Shaping a minibinder against a pyridoxamine 5'-phosphate oxidase domain

Our target is a protein from Eubacteriales, annotated as containing a pyridoxamine 5'-phosphate oxidase N-terminal domain.

Here is its sequence: MMDELMELLKARPTMYLATVEGYCPRVRPVNHYMIYKGYFYLALCKDKEAYKQLLDNTNLELCVALGEESFLRIQGTVNFDRSPETYAAVYEAMPDLKEAYKADSGKHLALIYLDHISAVLFDRQDEGKVLAKF

And here is the 75-residue minibinder we start from: MTDEERALALMREQGGGNDPDLLEAFKEVARRYPELSVEVAVVAARRVVGYPLEPDEDVDVIVEEVLEDRRRFRR

Folding the sequences together gives this model.
């Protein structure tokens, strides 16, 4: 199940991350994510509003268009990972993050991973194929 | 059911149920602010764990910020 999700996302297309602020939806593009040790990880800037919104309400959804009227929806709740091991793995996989978040950048990176994940692929018939659910 | 048991149930549902730093932050917030609901104290605990790069940032400042933000978005 995670193998098909990994294949669809290997080009790392831009996703749109939905969060909640109070009773309002908020949305922005995200580009830094990976599957690591069986979990879907996002890398977020602590100084942006999305991170604070996820601290306040851990529910999120991601949407990505895959072409030919296909799209993927990923839903879940957020866990925060502060381990140096995970940061090292993320920087190895996405070296542009390492440069962007170097010590003198003034930026602070958070790593989150999804629990209660539901990943569903919708095609032209909009029938929904479950790719991951746990 | 105790407040700690309720907090662990929320964390399992919302994320962070296996995070000992989050649980410790919840206990500190709940001890200092027994009037907060478990739900609000868990939110504050997430900010305590997740926001400061320095582990000694003042919990009282964080709780005040949570309460101010919730007043702002209560429409």
């Amino acid at each position: 199940m995670m193998d098909e999700l990994m294949e669809l996302l290997k080009a790392r297309p831009t996703m749109y991350l939905a969060t909640v602020e109070g009773y309002c939806p908020r949305v922005r593009p995200v580009n830094h994510y990976m599957i690591y040790k069986g979990y879907f990880y996002l890398a977020l800037c602590k100084d942006k509003e999305a991170y604070k919104q996820l601290l306040d309400n851990t529910n999120l959804e991601l949407c990505v268009a895959l072409g030919e009227e296909s799209f993927l929806r990923i839903q879940g709740t957020v866990n925060f990972d502060r381990s140096p091991e995970t940061y090292a793995a993320v920087y190895e996989a996405m070296p542009d993050l390492k440069e962007a978040y170097k010590a003198d950048s003034g930026k602070h990176l958070a790593l989150i991973y999804l629990d209660h994940i539901s990943a569903v692929l919708f095609d032209r018939q909009d029938e929904g194929k479950v790719l991951a659910k746990f | 059911m105790t407040d700690e048991e309720r907090a662990l149930a929320l964390m399992r549902e919302q994320g962070g149920g296996n995070d000992p730093d989050l649980l410790e932050a919840f206990k500190e917030v709940a001890r200092r602010y027994p009037e907060l609901s478990v739900e609000v104290a868990v939110v504050a605990a997430r900010r305590v764990v997740g926001y400061p790069l320095e582990p000694d940032e003042d919990v009282d400042v964080i709780v005040e910020e949570v309460l101010e933000d919730r007043r702002r978005f209560r429409r």

The site on the target includes a helical stretch with Tyr51, Lys52, Leu55 and Asp56, strand residues such as Glu21, Asn79 and Phe80, and loop residues such as Lys46, Thr58, Arg82 and His116. Every structure and outcome we will discuss is computed, and none has been measured.

We begin with Gly16Ser, in a binder loop where the glycine backbone hydrogen-bonds to the target's Asn79. Swap in this serine and the predicted binding is about the same as before. The hydrogen bond stays, and the binder's Gly15 adds another to Asn79. A backbone contact needs no particular side chain, which may explain the tolerance. We keep the starting design.

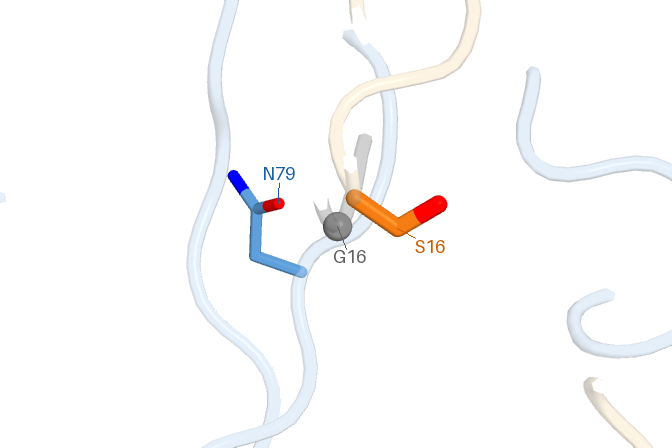
Gly16Ser beside the target's Asn79, with the old side chain in gray, the new one in orange and target residues in blue. Throughout, dashed lines are the polar contacts of just the one model drawn; a bond that most other predictions lack is treated as absent in the text.

Next is Arg47Met + Leu53Phe + Arg75Tyr. Arg47, on the binder's third helix, forms a salt bridge with the target's Asp56 and lies against Leu55 and the like-charged Lys52. Binder loop residues Leu53 and Arg75 respectively touch the target's His108 and graze its Tyr23. With these mutations, predicted binding weakens, and the binder has no reliable placement. Methionine cannot make the salt bridge, but we cannot separate that from the other changes.

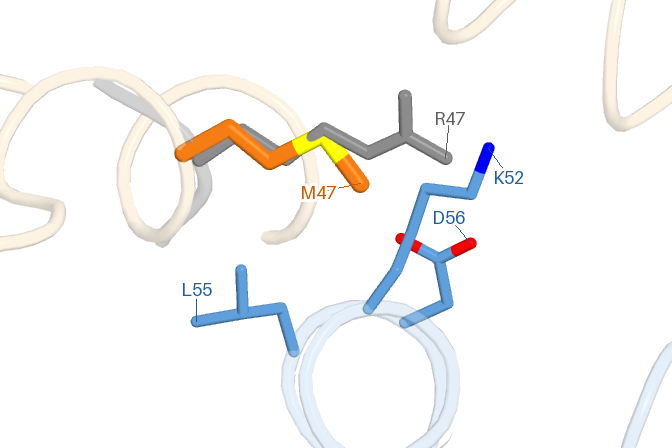
Arg47Met, laid onto the earlier design's pose, with the target's Lys52, Leu55 and Asp56.

Now consider Gln14Met + Val43Ala + Leu53Met. Gln14, in the binder's first helix, makes a backbone hydrogen bond to the target's Thr58. Val43, in the third, rests against the target's Asp56, and Leu53 against its His108. Once these mutations are made, the modelled interaction is badly undermined. No trustworthy pose emerges, so there are no contacts to tell us which change matters.

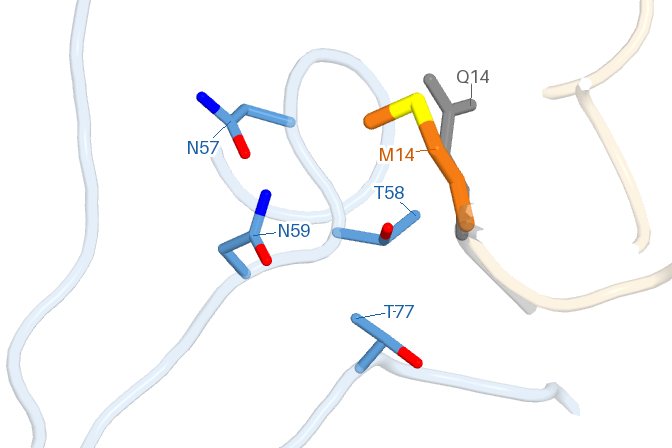
Gln14Met near the target's Asn57, Thr58, Asn59 and Thr77.

Phe73Tyr changes a ring on the binder's fourth helix that sits against the target's Glu21 and Gly22. The predicted affinity of this mutant comes out ahead of the starting design. Tyrosine touches the same residues, so the contacts do not explain the gain, though a hydroxyl may suit this polar edge. This becomes the best design so far.

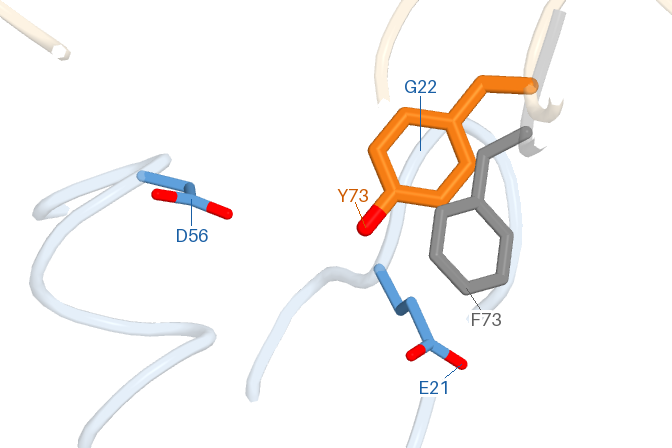
Phe73Tyr with the target's Glu21, Gly22 and Asp56.

On that background comes Arg46Asp. This arginine, on the binder's third helix, hydrogen-bonds to the backbone of the target's Leu55 and leans on Leu55 and Thr58. The mutant is predicted to bind far less avidly than the best design so far, and its position becomes uncertain. Aspartate is short and cannot donate a hydrogen bond to a backbone carbonyl, so it probably replaces neither the reach nor the bonding of arginine.

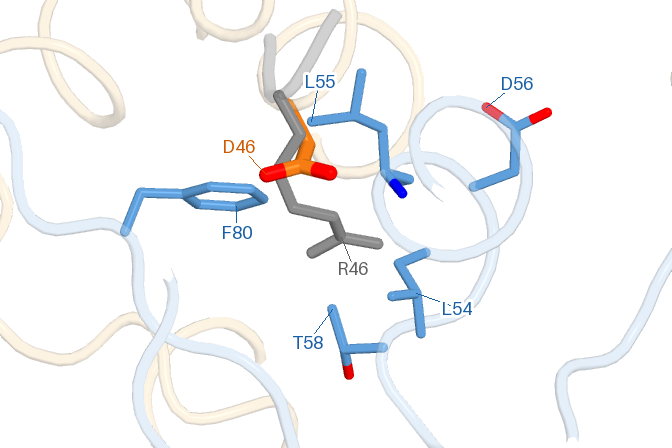
Arg46Asp, laid onto the earlier design's pose, among the target's Leu54, Leu55, Asp56, Thr58 and Phe80.

Asp21Ala takes us to the binder's second helix, where the aspartate forms a salt bridge with the target's Arg82. Swap in alanine and we end up with a weaker predicted binder. Ala21 only brushes Arg82, and although the binder's Arg46 picks up the target's Phe80, that apparently does not pay for the missing charge pair.

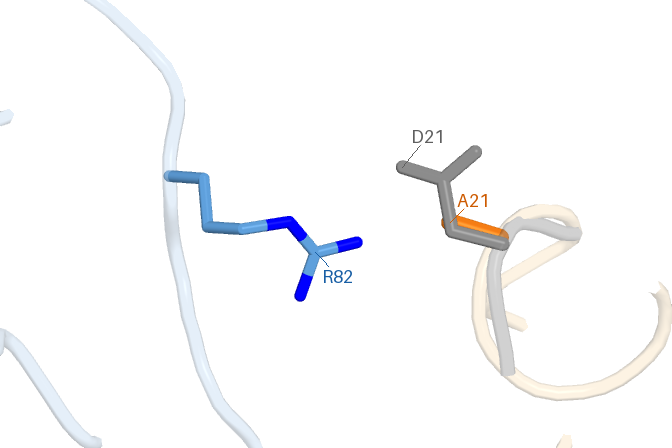
Arg82 of the target beside the Asp21Ala mutation.

Now take Gly16Pro + Arg46Lys + Val49Met. Gly16 holds the backbone bond to the target's Asn79, Arg46 engages its Leu55 and Thr58, and Val49, on the binder's third helix, lightly touches its Arg82. With this trio, computed binding weakens sharply and no dependable complex appears. Proline restricts the backbone and lacks an amide hydrogen, while lysine keeps the charge but loses arginine's flat guanidinium group. Either could contribute, as could the methionine.

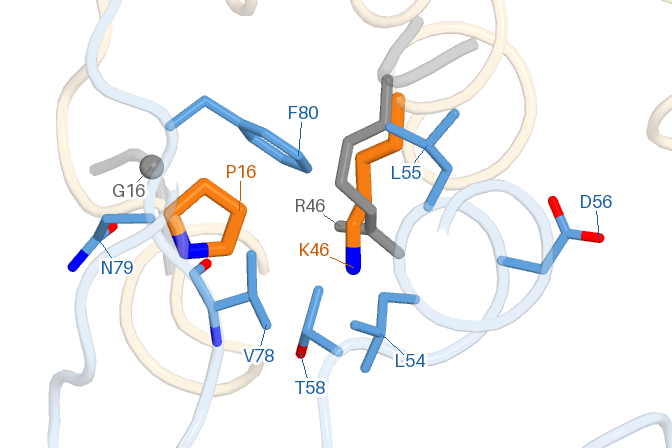
Arg46Lys and Gly16Pro, laid onto the earlier design's pose, with target residues including Leu55, Thr58, Asn79 and Phe80.

The next mutant is Arg12Ala + Gly16Ser + Val61Arg. Arg12, in the binder's first helix, makes a backbone hydrogen bond to the target's His116, Gly16 makes one to its Asn79, and Val61, in the fourth helix, has no lasting target contact. Once these are made, the predicted interaction is strengthened. Ala12 only skims His116, Ser16 and Gly15 both bond to Asn79, and Arg61 makes no regular contact. The binder's Arg72 also stops crowding the target's like-charged Lys52. Less repulsion might help, but no single mutation can take the credit, and the serine alone changed little earlier. We carry all three forward.

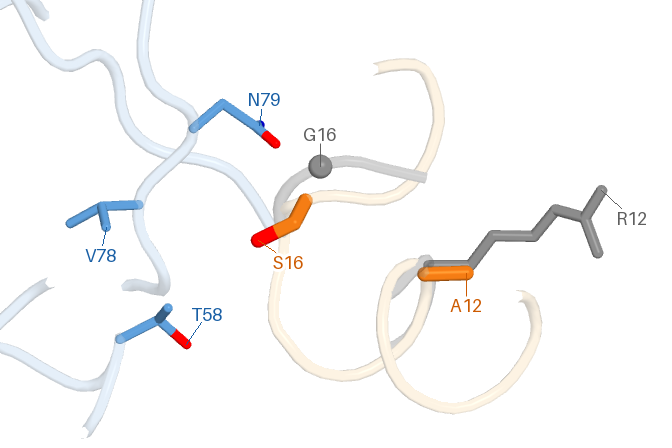
Gly16Ser and Arg12Ala with the target's Thr58, Val78 and Asn79.

What about Val49Glu, where the binder's valine nestles against the target's Arg82? The predicted affinity of this mutant comes out far behind the best design so far. Despite its opposite charge, glutamate makes no stable contact with the target. Perhaps this spot needs compact nonpolar packing, with the binder's Asp19 and Asp21 already supplying the negative charge.

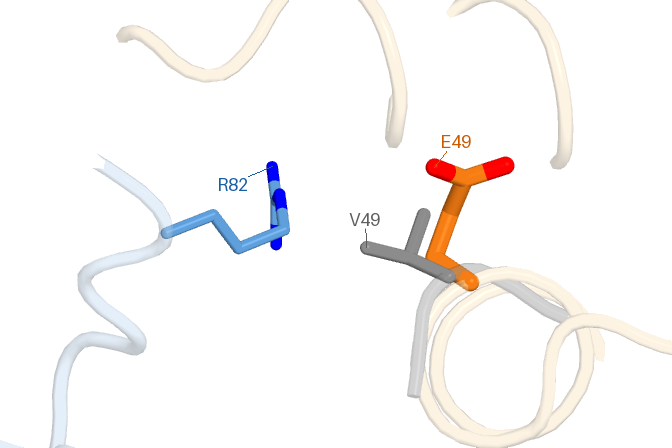
Val49Glu next to the target's Arg82.

Then we have Asp19Tyr + Asp21Ala + Gly50Ala. Asp19, in a binder loop, and Asp21 both form salt bridges with the target's Arg82, while Gly50, in the third helix, makes backbone hydrogen bonds to the target's Lys46 and Tyr51. This mutant is expected to bind much less avidly, and it finds no convincing pose. Removing both acids is a plausible cause, given Asp21Ala alone, although a methyl group at position 50 could also crowd the close backbone approach.

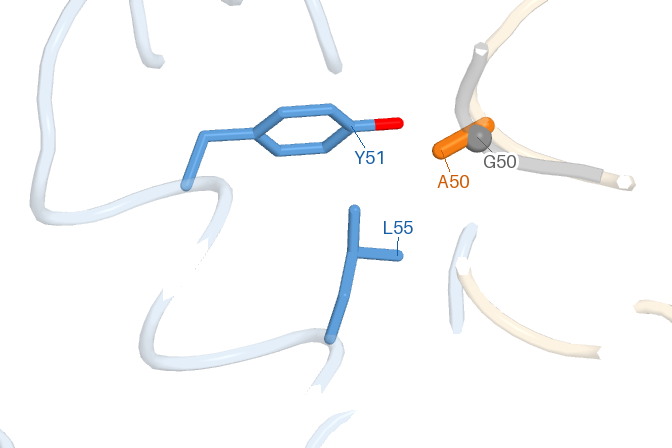
Gly50Ala, laid onto the earlier design's pose, by the target's Tyr51 and Leu55.

In Ala12Ile + Gly17Asp + Arg47Tyr, the binder's Ala12 and loop residue Gly17 start out just grazing the target's His116 and Asn79, respectively, while Arg47 pairs with its Asp56 and touches its Lys52. Swap these in and the predicted binder ends up far weaker, with no clear docking arrangement. Again the partner for Asp56 is gone, but the added bulk and charge elsewhere could matter too.

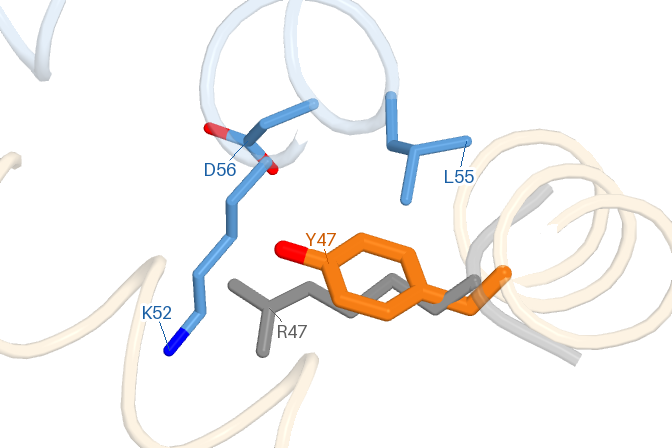
Arg47Tyr facing the target's Lys52, Leu55 and Asp56.

Pro52Asp lies in the loop after the binder's third helix, where the proline has no consistent contact with the target. With aspartate here, predicted binding improves greatly. Asp52 forms a salt bridge with the target's Lys46, and the binder's Arg47 regains contact with the target's Leu55. The likely reason is that an idle position now supplies a charge partner for that lysine. This is our new best design so far.

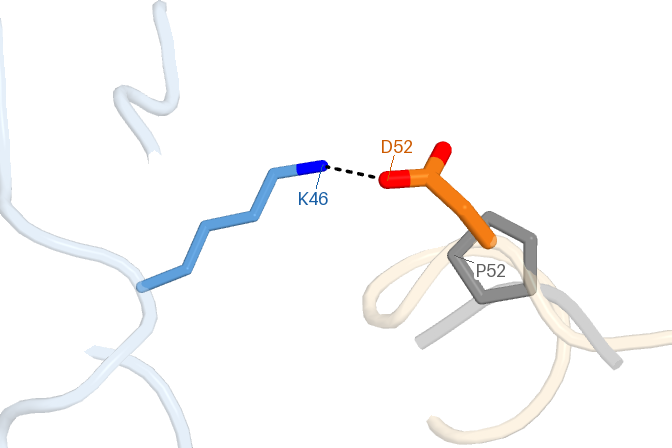
Pro52Asp and the target's Lys46.

Asp52Trp replaces that same binder aspartate, the partner of the target's Lys46. Once this mutation is made, the computed interaction is undermined. Tryptophan lies against the target's Lys46 and Arg82, but the salt bridge disappears, along with the backbone bond from the binder's Gly50 to Lys46. A large ring seems a poor substitute for a matching charge.

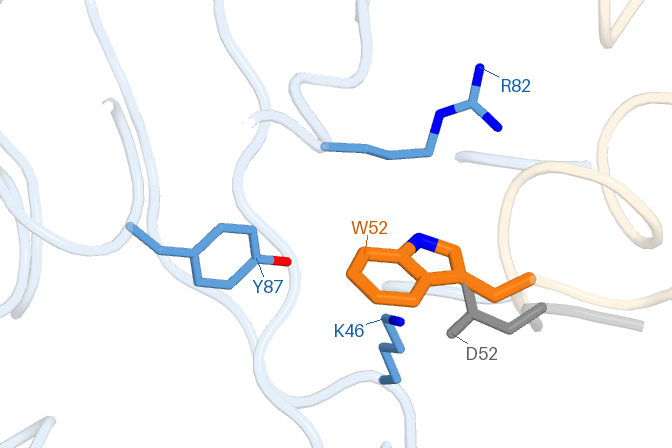
Asp52Trp with the target's Lys46, Arg82 and Tyr87.

We return to the Asp52 design for Arg46Phe. The binder's arginine here bonds to the backbone of the target's Leu55 and touches Leu55, Thr58 and Phe80. The modelled affinity of this mutant comes out far behind. Phenylalanine still meets Leu55 and Phe80, but loses the hydrogen bond and the Thr58 contact, and the binder's Gln14 loses its own bond to Thr58. Together with the aspartate and lysine mutants, this suggests that the position needs arginine's particular combination of length and hydrogen bonding.

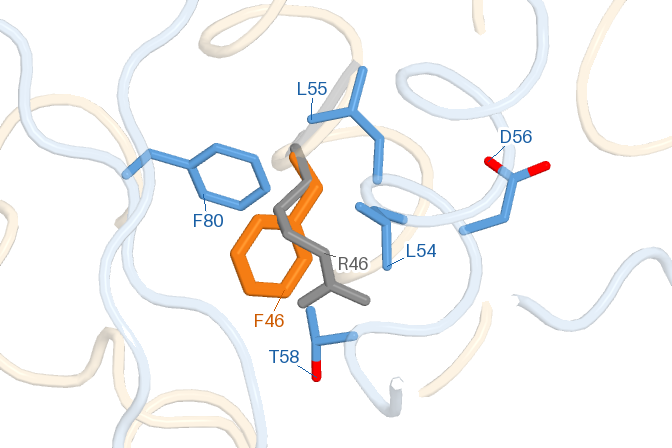
Arg46Phe surrounded by the target's Leu54, Leu55, Asp56, Thr58 and Phe80.

Gly15Phe alters a binder loop glycine whose backbone bonds to the target's Asn79. This mutant is predicted to bind less avidly than the best design so far. The ring reaches the target's Phe80, but the hydrogen bond is lost. Glycine probably lets the loop approach the strand in a way that a bulky residue cannot.

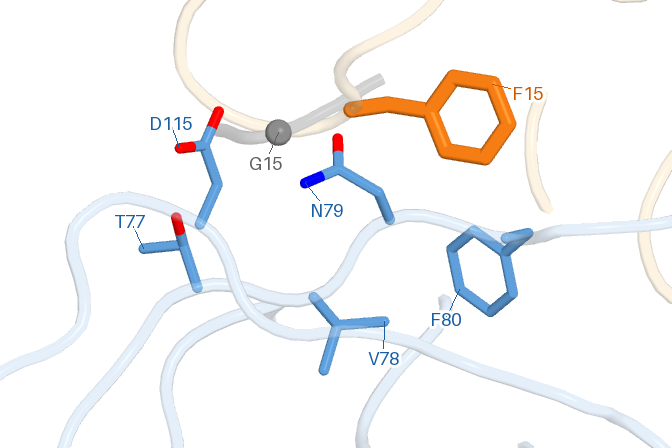
Gly15Phe alongside the target's Thr77, Val78, Asn79, Phe80 and Asp115.

Arg47Pro changes the binder arginine that pairs with the target's Asp56 and rests on its Lys52 and Leu55. Swap in proline and we get a much weaker predicted binder, whose pose cannot be trusted. Methionine and tyrosine, in their combined mutants, also removed this salt bridge, so its loss is a reasonable suspect, but proline may additionally distort the helix.

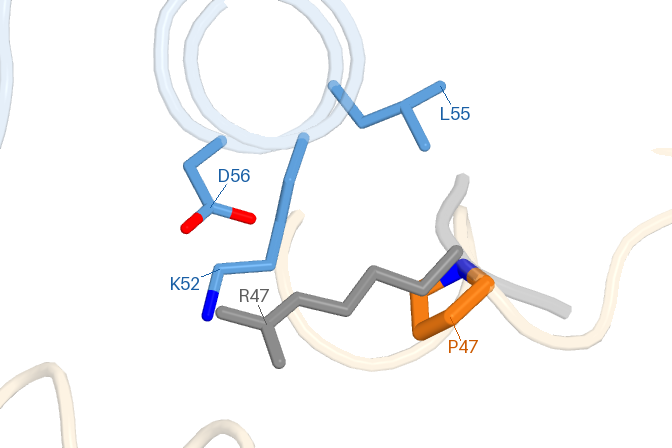
Arg47Pro, laid onto the earlier design's pose, opposite the target's Lys52, Leu55 and Asp56.

The best design overall carries Arg12Ala + Gly16Ser + Pro52Asp + Val61Arg + Phe73Tyr. It is predicted to bind far better than the start, with a confidently modelled interface.

Its sequence is: MTDEERALALMAEQGSGNDPDLLEAFKEVARRYPELSVEVAVVAARRVVGYDLEPDEDVDRIVEEVLEDRRRYRR

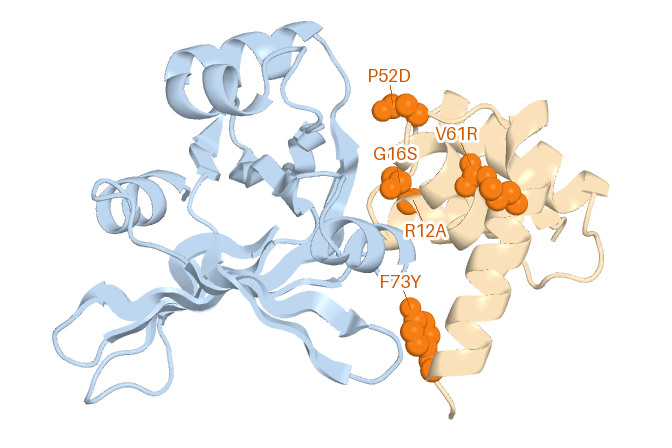
The whole final complex, with the target pale blue, the binder pale orange and side chains that differ from the start as orange spheres.

So what does this target want? The predictions favor a binder whose third helix presents Arg46 to the target's Leu55, Thr58 and Phe80, Arg47 to its Asp56, and a compact Val49 to its Arg82. They favor acids facing the target's basic residues, with Asp52 for Lys46 and Asp21 for Arg82, joined by Asp19, which was never changed alone. They also favor Gly15 and a small residue at binder position 16 for backbone bonding to the target's Asn79, and tyrosine over phenylalanine at binder position 73. The binder's Gly50 supplies backbone bonds too, though its role was not isolated.

The predictions argue against replacing Arg46 or Arg47, putting glutamate at binder position 49 just because an arginine is nearby, and trading a salt bridge or hydrogen bond for an aromatic ring at binder positions 15, 46 or 52.